User: The target is a DUF1871 family protein: MSVNRGFKLFRNEIRCIINKYDPFHLTNYGAPEDEYDAEVDRVLSFLVNKKNDRPLYEQIKQVFFDSFGKDVLFCNYKKLAKELREVCKKYKY
The starting nanobody is: QVQLVETGGGLVQPGGSLRLSCAASGFTISDVRSGWARQVPGKGLEWVSYIDRKGNPYYQDSVKGRFTISRDNAKSTVYLQMNSLKPEDTAVYYCATRHYSYDLGFYKMSWGQGTQVTVSS

The two are predicted to dock like this:
């Protein structure tokens, strides 16, 4: 019996994309695939709830800044946000 | 209060060794991931090594075979043994760990103040 198989697939795709962009050079440098899961879950909240009028890339950037406390510009947050939005469309979120 | 205090940096010649220490307080170090990052002048921050909750070490490719991370749970301390140092290892080295933030309700990264490592003739 599957309680929420579709959301698990959606979450996994979001995690994979976030790991690909790797804002702090962790997951592409040997960290486990769940290293950013705290940030993944906070980003998922923004993607599902859609309660904020700020651009998605700004919300994602803020999640990582809040978690890491450093202004690190390794990541194209605009491109990341675009890819995450496409996954949202795919899963009808 | 979560605190991380790095020691052991300094000036060393190429081929030399240094041992960095990171004394942690305010949390149980074996419950979290912890490790080392560095910032090279004119470049962004990059991870060097970390140790997971089970004690498994991980290394960036450029330091594999030269650096060793370890953790002493009883002393609440993480170490980075750096051997065969090269000028390209020159950086400020930061201890970092994820800890639970009761104010925020999730794990966040905490950083020490940093310790300078300079590898130069």
């Amino acid at each position: 019996m599957s309680v929420n198989r579709g959301f698990k697939l959606f979450r996994n795709e979001i995690r994979c994309i976030i790991n690909k962009y790797d804002p702090f050079h962790l997951t592409n440098y040997g960290a486990p695939e769940d290293e950013y899961d705290a940030e993944v879950d906070r980003v998922l909240s923004f993607l599902v709830n859609k309660k904020n009028d700020r651009p998605l890339y700004e919300q994602i950037k803020q999640v990582f800044f809040d978690s890491f406390g450093k202004d690190v510009l390794f990541c194209n947050y605009k491109k990341l946000a675009k890819e995450l939005r496409e996954v949202c469309k795919k899963y009808k979120y | 209060q979560v605190q991380l205090v790095e020691t052991g940096g300094g000036l060393v010649q190429p081929g030399g060794s240094l041992r960095l220490s990171c004394a942690a307080s305010g949390f149980t170090i074996s419950d979290v991931r912890s490790g080392w990052a560095r910032q090279v002048p004119g470049k962004g921050l990059e991870w060097v090594s970390y140790i997971d909750r089970k004690g498994n070490p991980y290394y960036q490719d450029s330091v594999k075979g030269r650096f060793t991370i370890s953790r002493d749970n009883a002393k609440s301390t993480v170490y980075l043994q750096m051997n065969s140092l090269k000028p390209e290892d020159t950086a400020v080295y930061y201890c970092a760990t994820r800890h639970y933030s009761y104010d925020l309700g999730f794990y966040k990264m905490s950083w020490g103040q940093g310790t300078q490592v300079t590898v130069s003739s």
Where do they meet?

Expert: The target offers an acidic patch (D34, E35, E39), hydrophobic residues (F24, L26, F68) and a stretch from Y29 to P32. Numbered sequentially, the binder's R33 in CDR1 and R98 in CDR3 form salt bridges with the acids, while its M109 lies against target F68. All structures and binding effects here come from prediction rather than measurement.

User: With the starting design as the reference, is R53D+F106Y harmful or helpful?

Expert: Neither, apparently: predicted binding is about the same. Binder position 53 in CDR2 makes no stable contact either way. In CDR3, Y106 keeps the packing against target R42 and adds D66, without evident benefit.

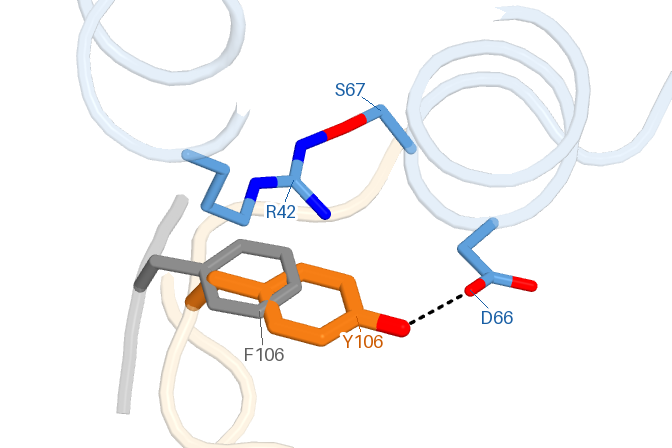
F106Y near target R42, D66 and S67, with the old side chain gray, the new one orange and target residues blue. These views use one predicted model apiece and draw its polar contacts as dashes; the text follows the consensus of the predictions, so the two can differ.

User: Would F106E+M109T be worth adopting?

Expert: No, predicted binding declines, and no reliable pose emerges. Binder F106 and M109 rest against target R42 and F68 respectively, packing that smaller, polar replacements may weaken.

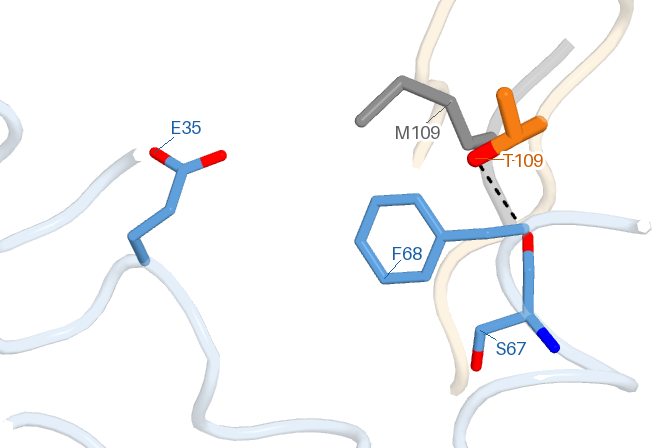
M109T near target E35, S67 and F68.

User: Would you keep or drop Y58K+Y59W+F106Y?

Expert: Either way; predicted binding hardly shifts, so the reference stays. The two CDR2 tyrosines only graze target G30 and Y29, so probably little is lost when their replacements disengage. Binder Y106 still meets target R42.

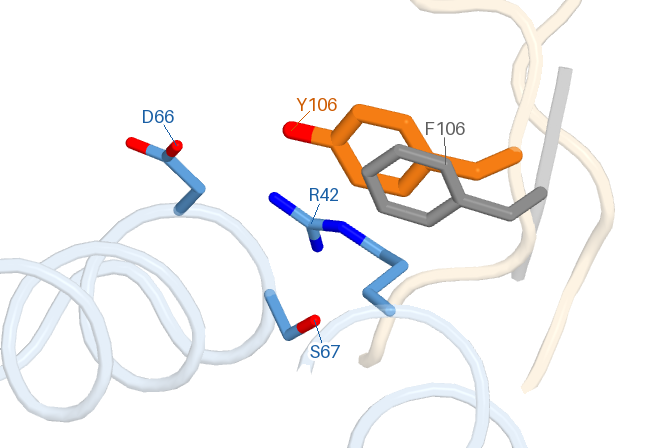
F106Y beside target R42, D66 and S67.

User: Give a verdict on R33Y+K108H+M109W: tighter, looser or the same?

Expert: Far looser in the prediction, with no dependable pose. Tyrosine cannot reproduce R33's salt bridges to target D34 and E35, and the other substitutions may disturb packing at target S67 and F68.

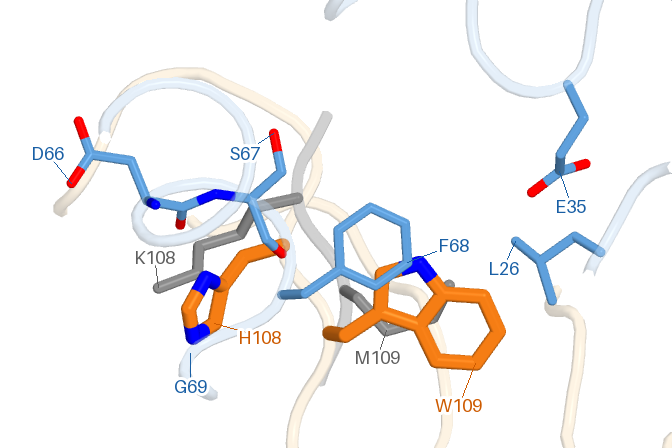
M109W and K108H near target L26, S67 and F68.

User: Does R53D+Y58L enhance affinity over the reference?

Expert: Yes, predicted affinity rises greatly, making this the reference. Where tyrosine skims target G30, leucine settles against Y29, G30 and A31, and binder W47 gains a hydrogen bond to target F24's backbone. Binder D53 has no steady contact and appears in an earlier neutral variant, so a better fit of the branched leucine is the likelier cause.

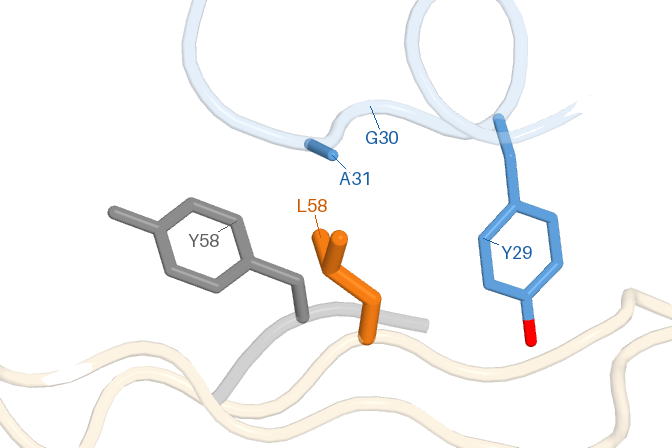
Y58L beside target Y29, G30 and A31.

User: Does R33F+D52Q+F106W improve complementarity?

Expert: No, modelled binding worsens sharply. F33 reaches target L26, Q52 meets target A31 and P32, and W106 stays on target R42. That packing apparently cannot repay losing R33's salt bridges and binder Y50's hydrogen bond to target E35.

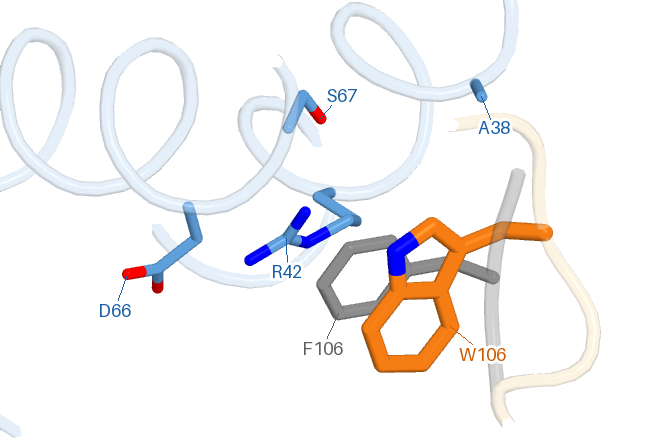
F106W near target A38, R42 and D66.

User: Is R98V+F106S harmful or helpful?

Expert: Very harmful, by prediction, and the pose is uncertain. Valine cannot replace R98's salt bridges to target E35 and E39, a plausible cause, though serine also removes the ring lying against target R42 and D66.

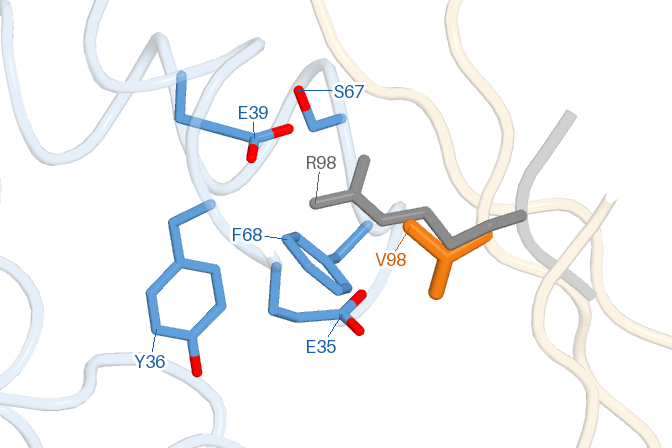
R98V, overlaid on the reference pose, near target E35, E39 and F68.

User: If L58Y+Y59R+F106V were adopted, would it be worth keeping?

Expert: No, computed binding falls steeply, with no trustworthy pose. Restoring tyrosine probably undoes leucine's fit against target Y29 to A31, but the other two substitutions may share the blame.

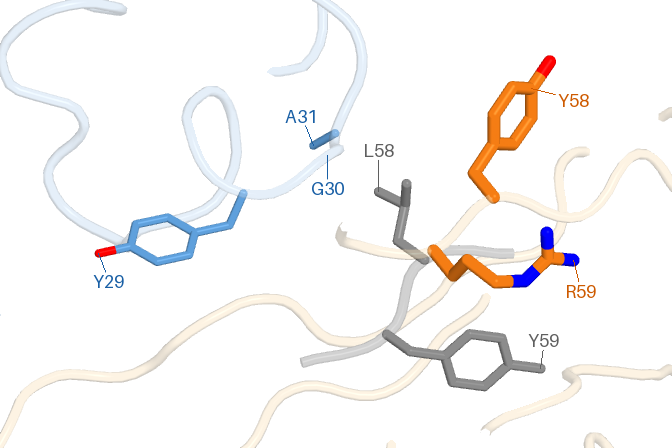
L58Y and Y59R beside target Y29, G30 and A31.

User: Keep or drop P57T+L58F+D103S?

Expert: Drop it; predicted binding suffers badly. F58 meets target P32 instead of Y29, G30 and A31. Binder positions 57 and 103 make no lasting contact, although losing the rigid proline could change CDR2's shape.

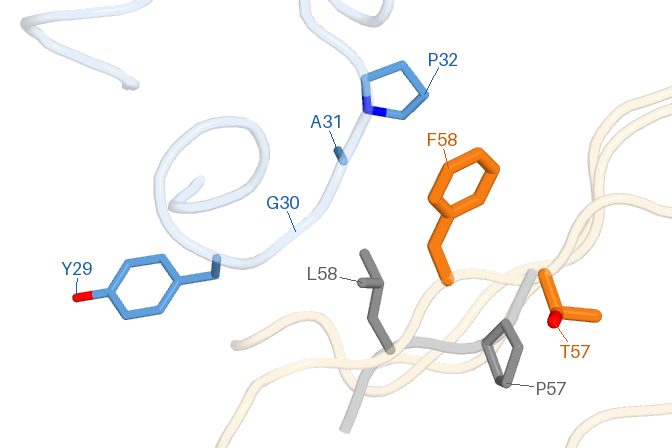
L58F and P57T near target Y29 through P32.

User: Is D31G+F106Y+M109F tighter, looser or the same?

Expert: Tighter, as modelled, and it becomes the reference. F109 keeps methionine's backbone hydrogen bond to target S67 and its packing on F68, while also reaching F24 and L26. Binder L45 and W47 now touch target F68 too. G31 has no steady contact and Y106 remains on target R42, so a ring filling the hydrophobic patch is an attractive explanation, though not isolated.

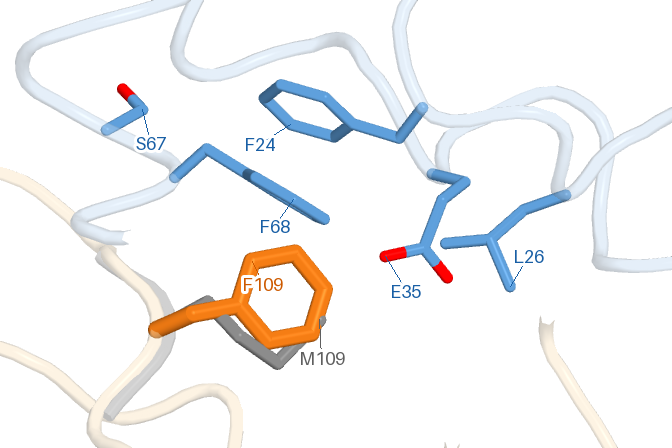
M109F among target F24, L26, S67 and F68.

User: Does the R33K+R98K variant show enhanced affinity?

Expert: No, expected affinity is greatly diminished, and the pose is unresolved. Both positive charges survive, so target D34, E35 and E39 may need arginine's longer reach and forked hydrogen-bonding group from at least one position.

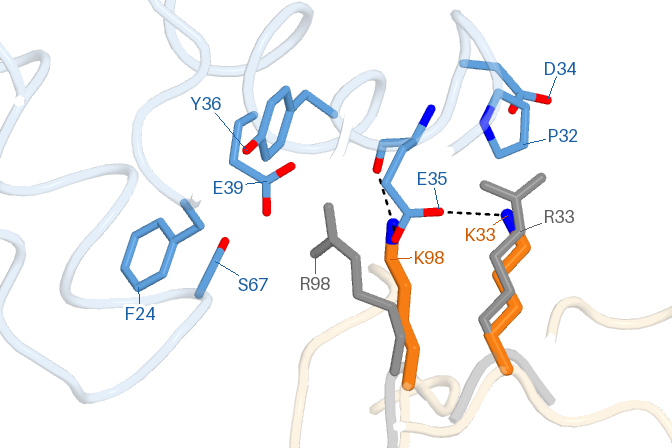
R98K and R33K near target D34, E35 and E39.

User: Does L58F+L104A+F109M improve the fit?

Expert: No, predicted binding worsens. M109 gives up target F24 and L26, F58 loses target A31, and binder position 104 stays uninvolved. This supports the value of L58 and F109 without separating them.

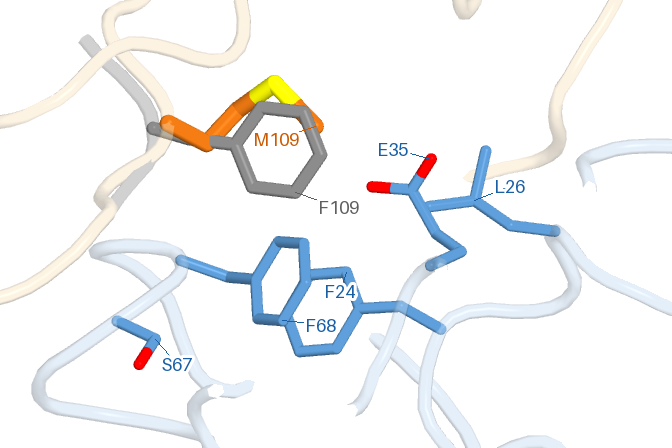
F109M among target F24, L26 and F68.

User: Does Y50T+Y59Q harm or help?

Expert: It harms predicted binding greatly, and the pose shifts. In CDR2, Y50 leans on target L26 and hydrogen-bonds to E35, contacts that threonine seems too short to make. Q59 loses only a glancing touch on target Y29.

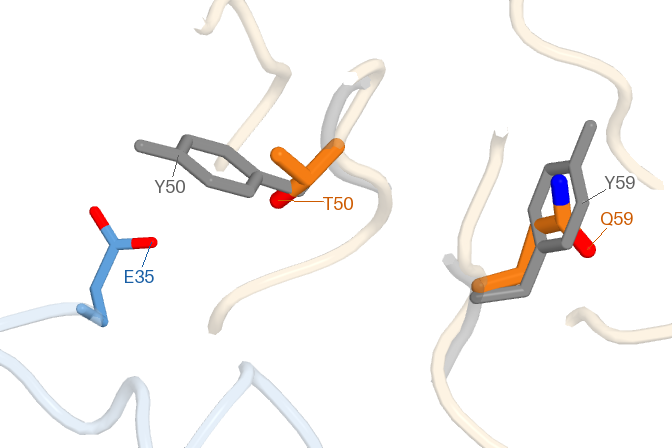
Y50T and Y59Q with target E35, the old binder overlaid on the new pose.

User: Would R33F+Y106V be worth keeping?

Expert: No, computed binding declines severely, leaving no credible pose. Phenylalanine offers no charge to target D34 and E35, and valine may cover less of target R42.

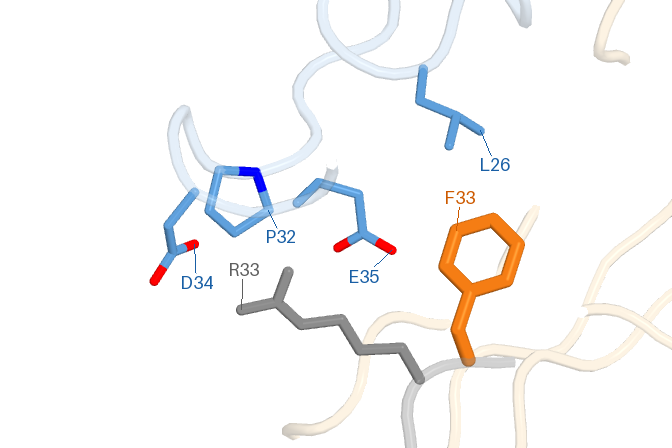
R33F near target P32, D34 and E35.

User: Would you keep R33M+Y50F+Y106R or drop it?

Expert: Drop it; predicted binding suffers heavily, and no pose is convincing. Target E35 would lose both R33's charge and Y50's hydroxyl, which may explain the decline.

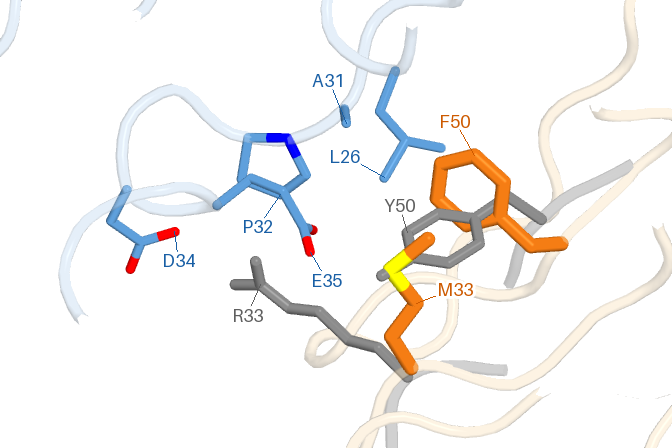
Y50F and R33M, overlaid on the reference pose, near target L26, D34 and E35.

User: What is the verdict on Y50F+D52E+L58F?

Expert: Much looser, by prediction, with no settled pose. The variant removes the hydroxyl bonded to target E35 and enlarges two side chains facing target Y29 to P32, possibly crowding CDR2.

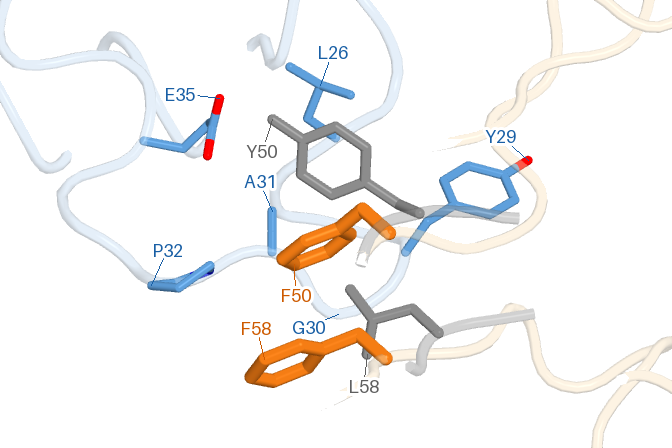
Y50F and L58F near target L26, Y29, A31 and E35.

User: Does Y50I+L58G+Y106R enhance affinity?

Expert: No, predicted affinity is comparable, and the reference stays. I50 trades target L26 and E35 for Y29, G58 loses most of leucine's packing, and R106 brings like charge near target R42. Binder R33 also loses its salt bridge to target D34. New hydrogen bonds from binder R33 and W47 to target Y29 may compensate, but the contacts do not fully explain this tolerance.

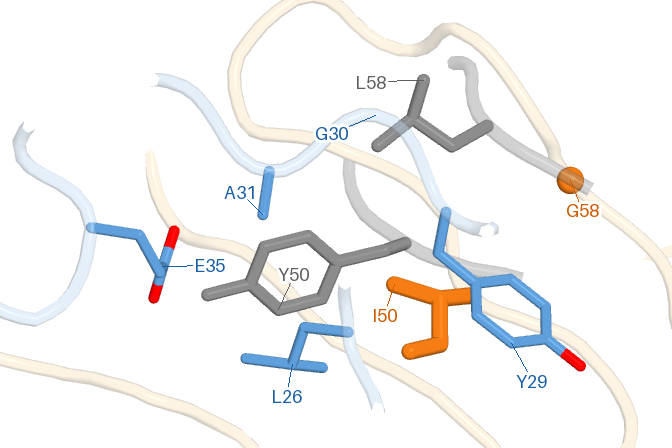
Y50I and L58G near target L26, Y29 and E35.

User: Does D52L+Y106M+F109Y improve complementarity?

Expert: No, modelled binding is far worse. Y109 gains a hydrogen bond to target E35 but leaves F24 and L26, and binder L45 and W47 lose target F68. A hydroxyl may suit this hydrophobic patch poorly. L52 and M106 retain target P32 and R42 respectively, yet could contribute.

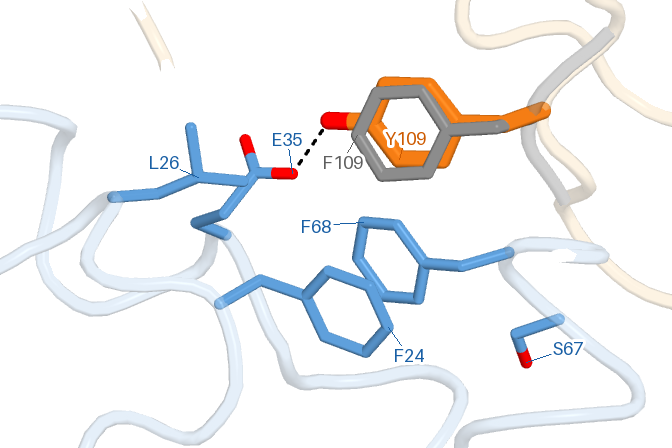
F109Y among target F24, L26, E35 and F68.

User: Is R33Q+Y50W harmful or helpful?

Expert: Strongly harmful, the prediction suggests, without a clear pose. Neutral glutamine cannot form salt bridges with target D34 and E35, and bulky tryptophan may not fit where Y50 reaches target E35.

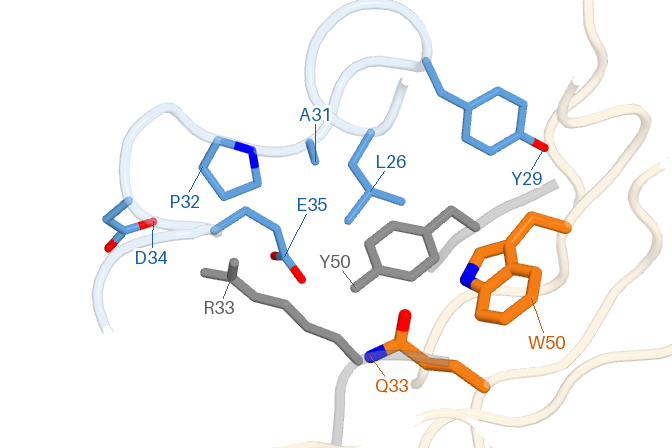
Y50W and R33Q near target L26, D34 and E35.

User: Which design is best overall?

Expert: The one carrying D31G+R53D+Y58L+F106Y+M109F: QVQLVETGGGLVQPGGSLRLSCAASGFTISGVRSGWARQVPGKGLEWVSYIDDKGNPLYQDSVKGRFTISRDNAKSTVYLQMNSLKPEDTAVYYCATRHYSYDLGYYKFSWGQGTQVTVSS
Its predicted binding is far better than the start's, with moderate confidence in the modelled interface.

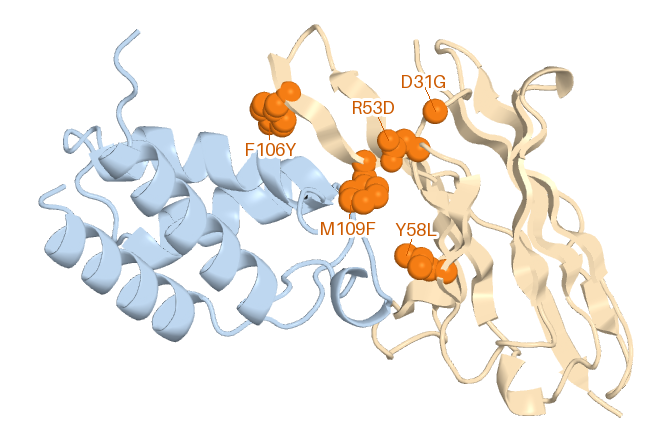
The final complex, with the target pale blue, the binder pale orange and side chains that differ from the start as orange spheres.

User: What does this target want from a binder?

Expert: The predictions favor arginines at binder positions 33 and 98, facing target D34, E35 and E39, and phenylalanine at 109, against target F24, L26 and F68. The binder's framework residues L45, W47 and W111 add packing around that hydrophobic patch.

They also favor binder L58 along target Y29 to A31 and binder Y50 hydrogen-bonded to target E35, although one variant with rearranged contacts does about as well without either. Binder position 106 accepts phenylalanine or tyrosine.

They argue against replacing the arginines, even with a pair of lysines, against an aromatic ring at 58 in place of leucine, and against hydroxyl-bearing side chains at 109. Because every variant combines substitutions, these preferences for single positions remain inferences.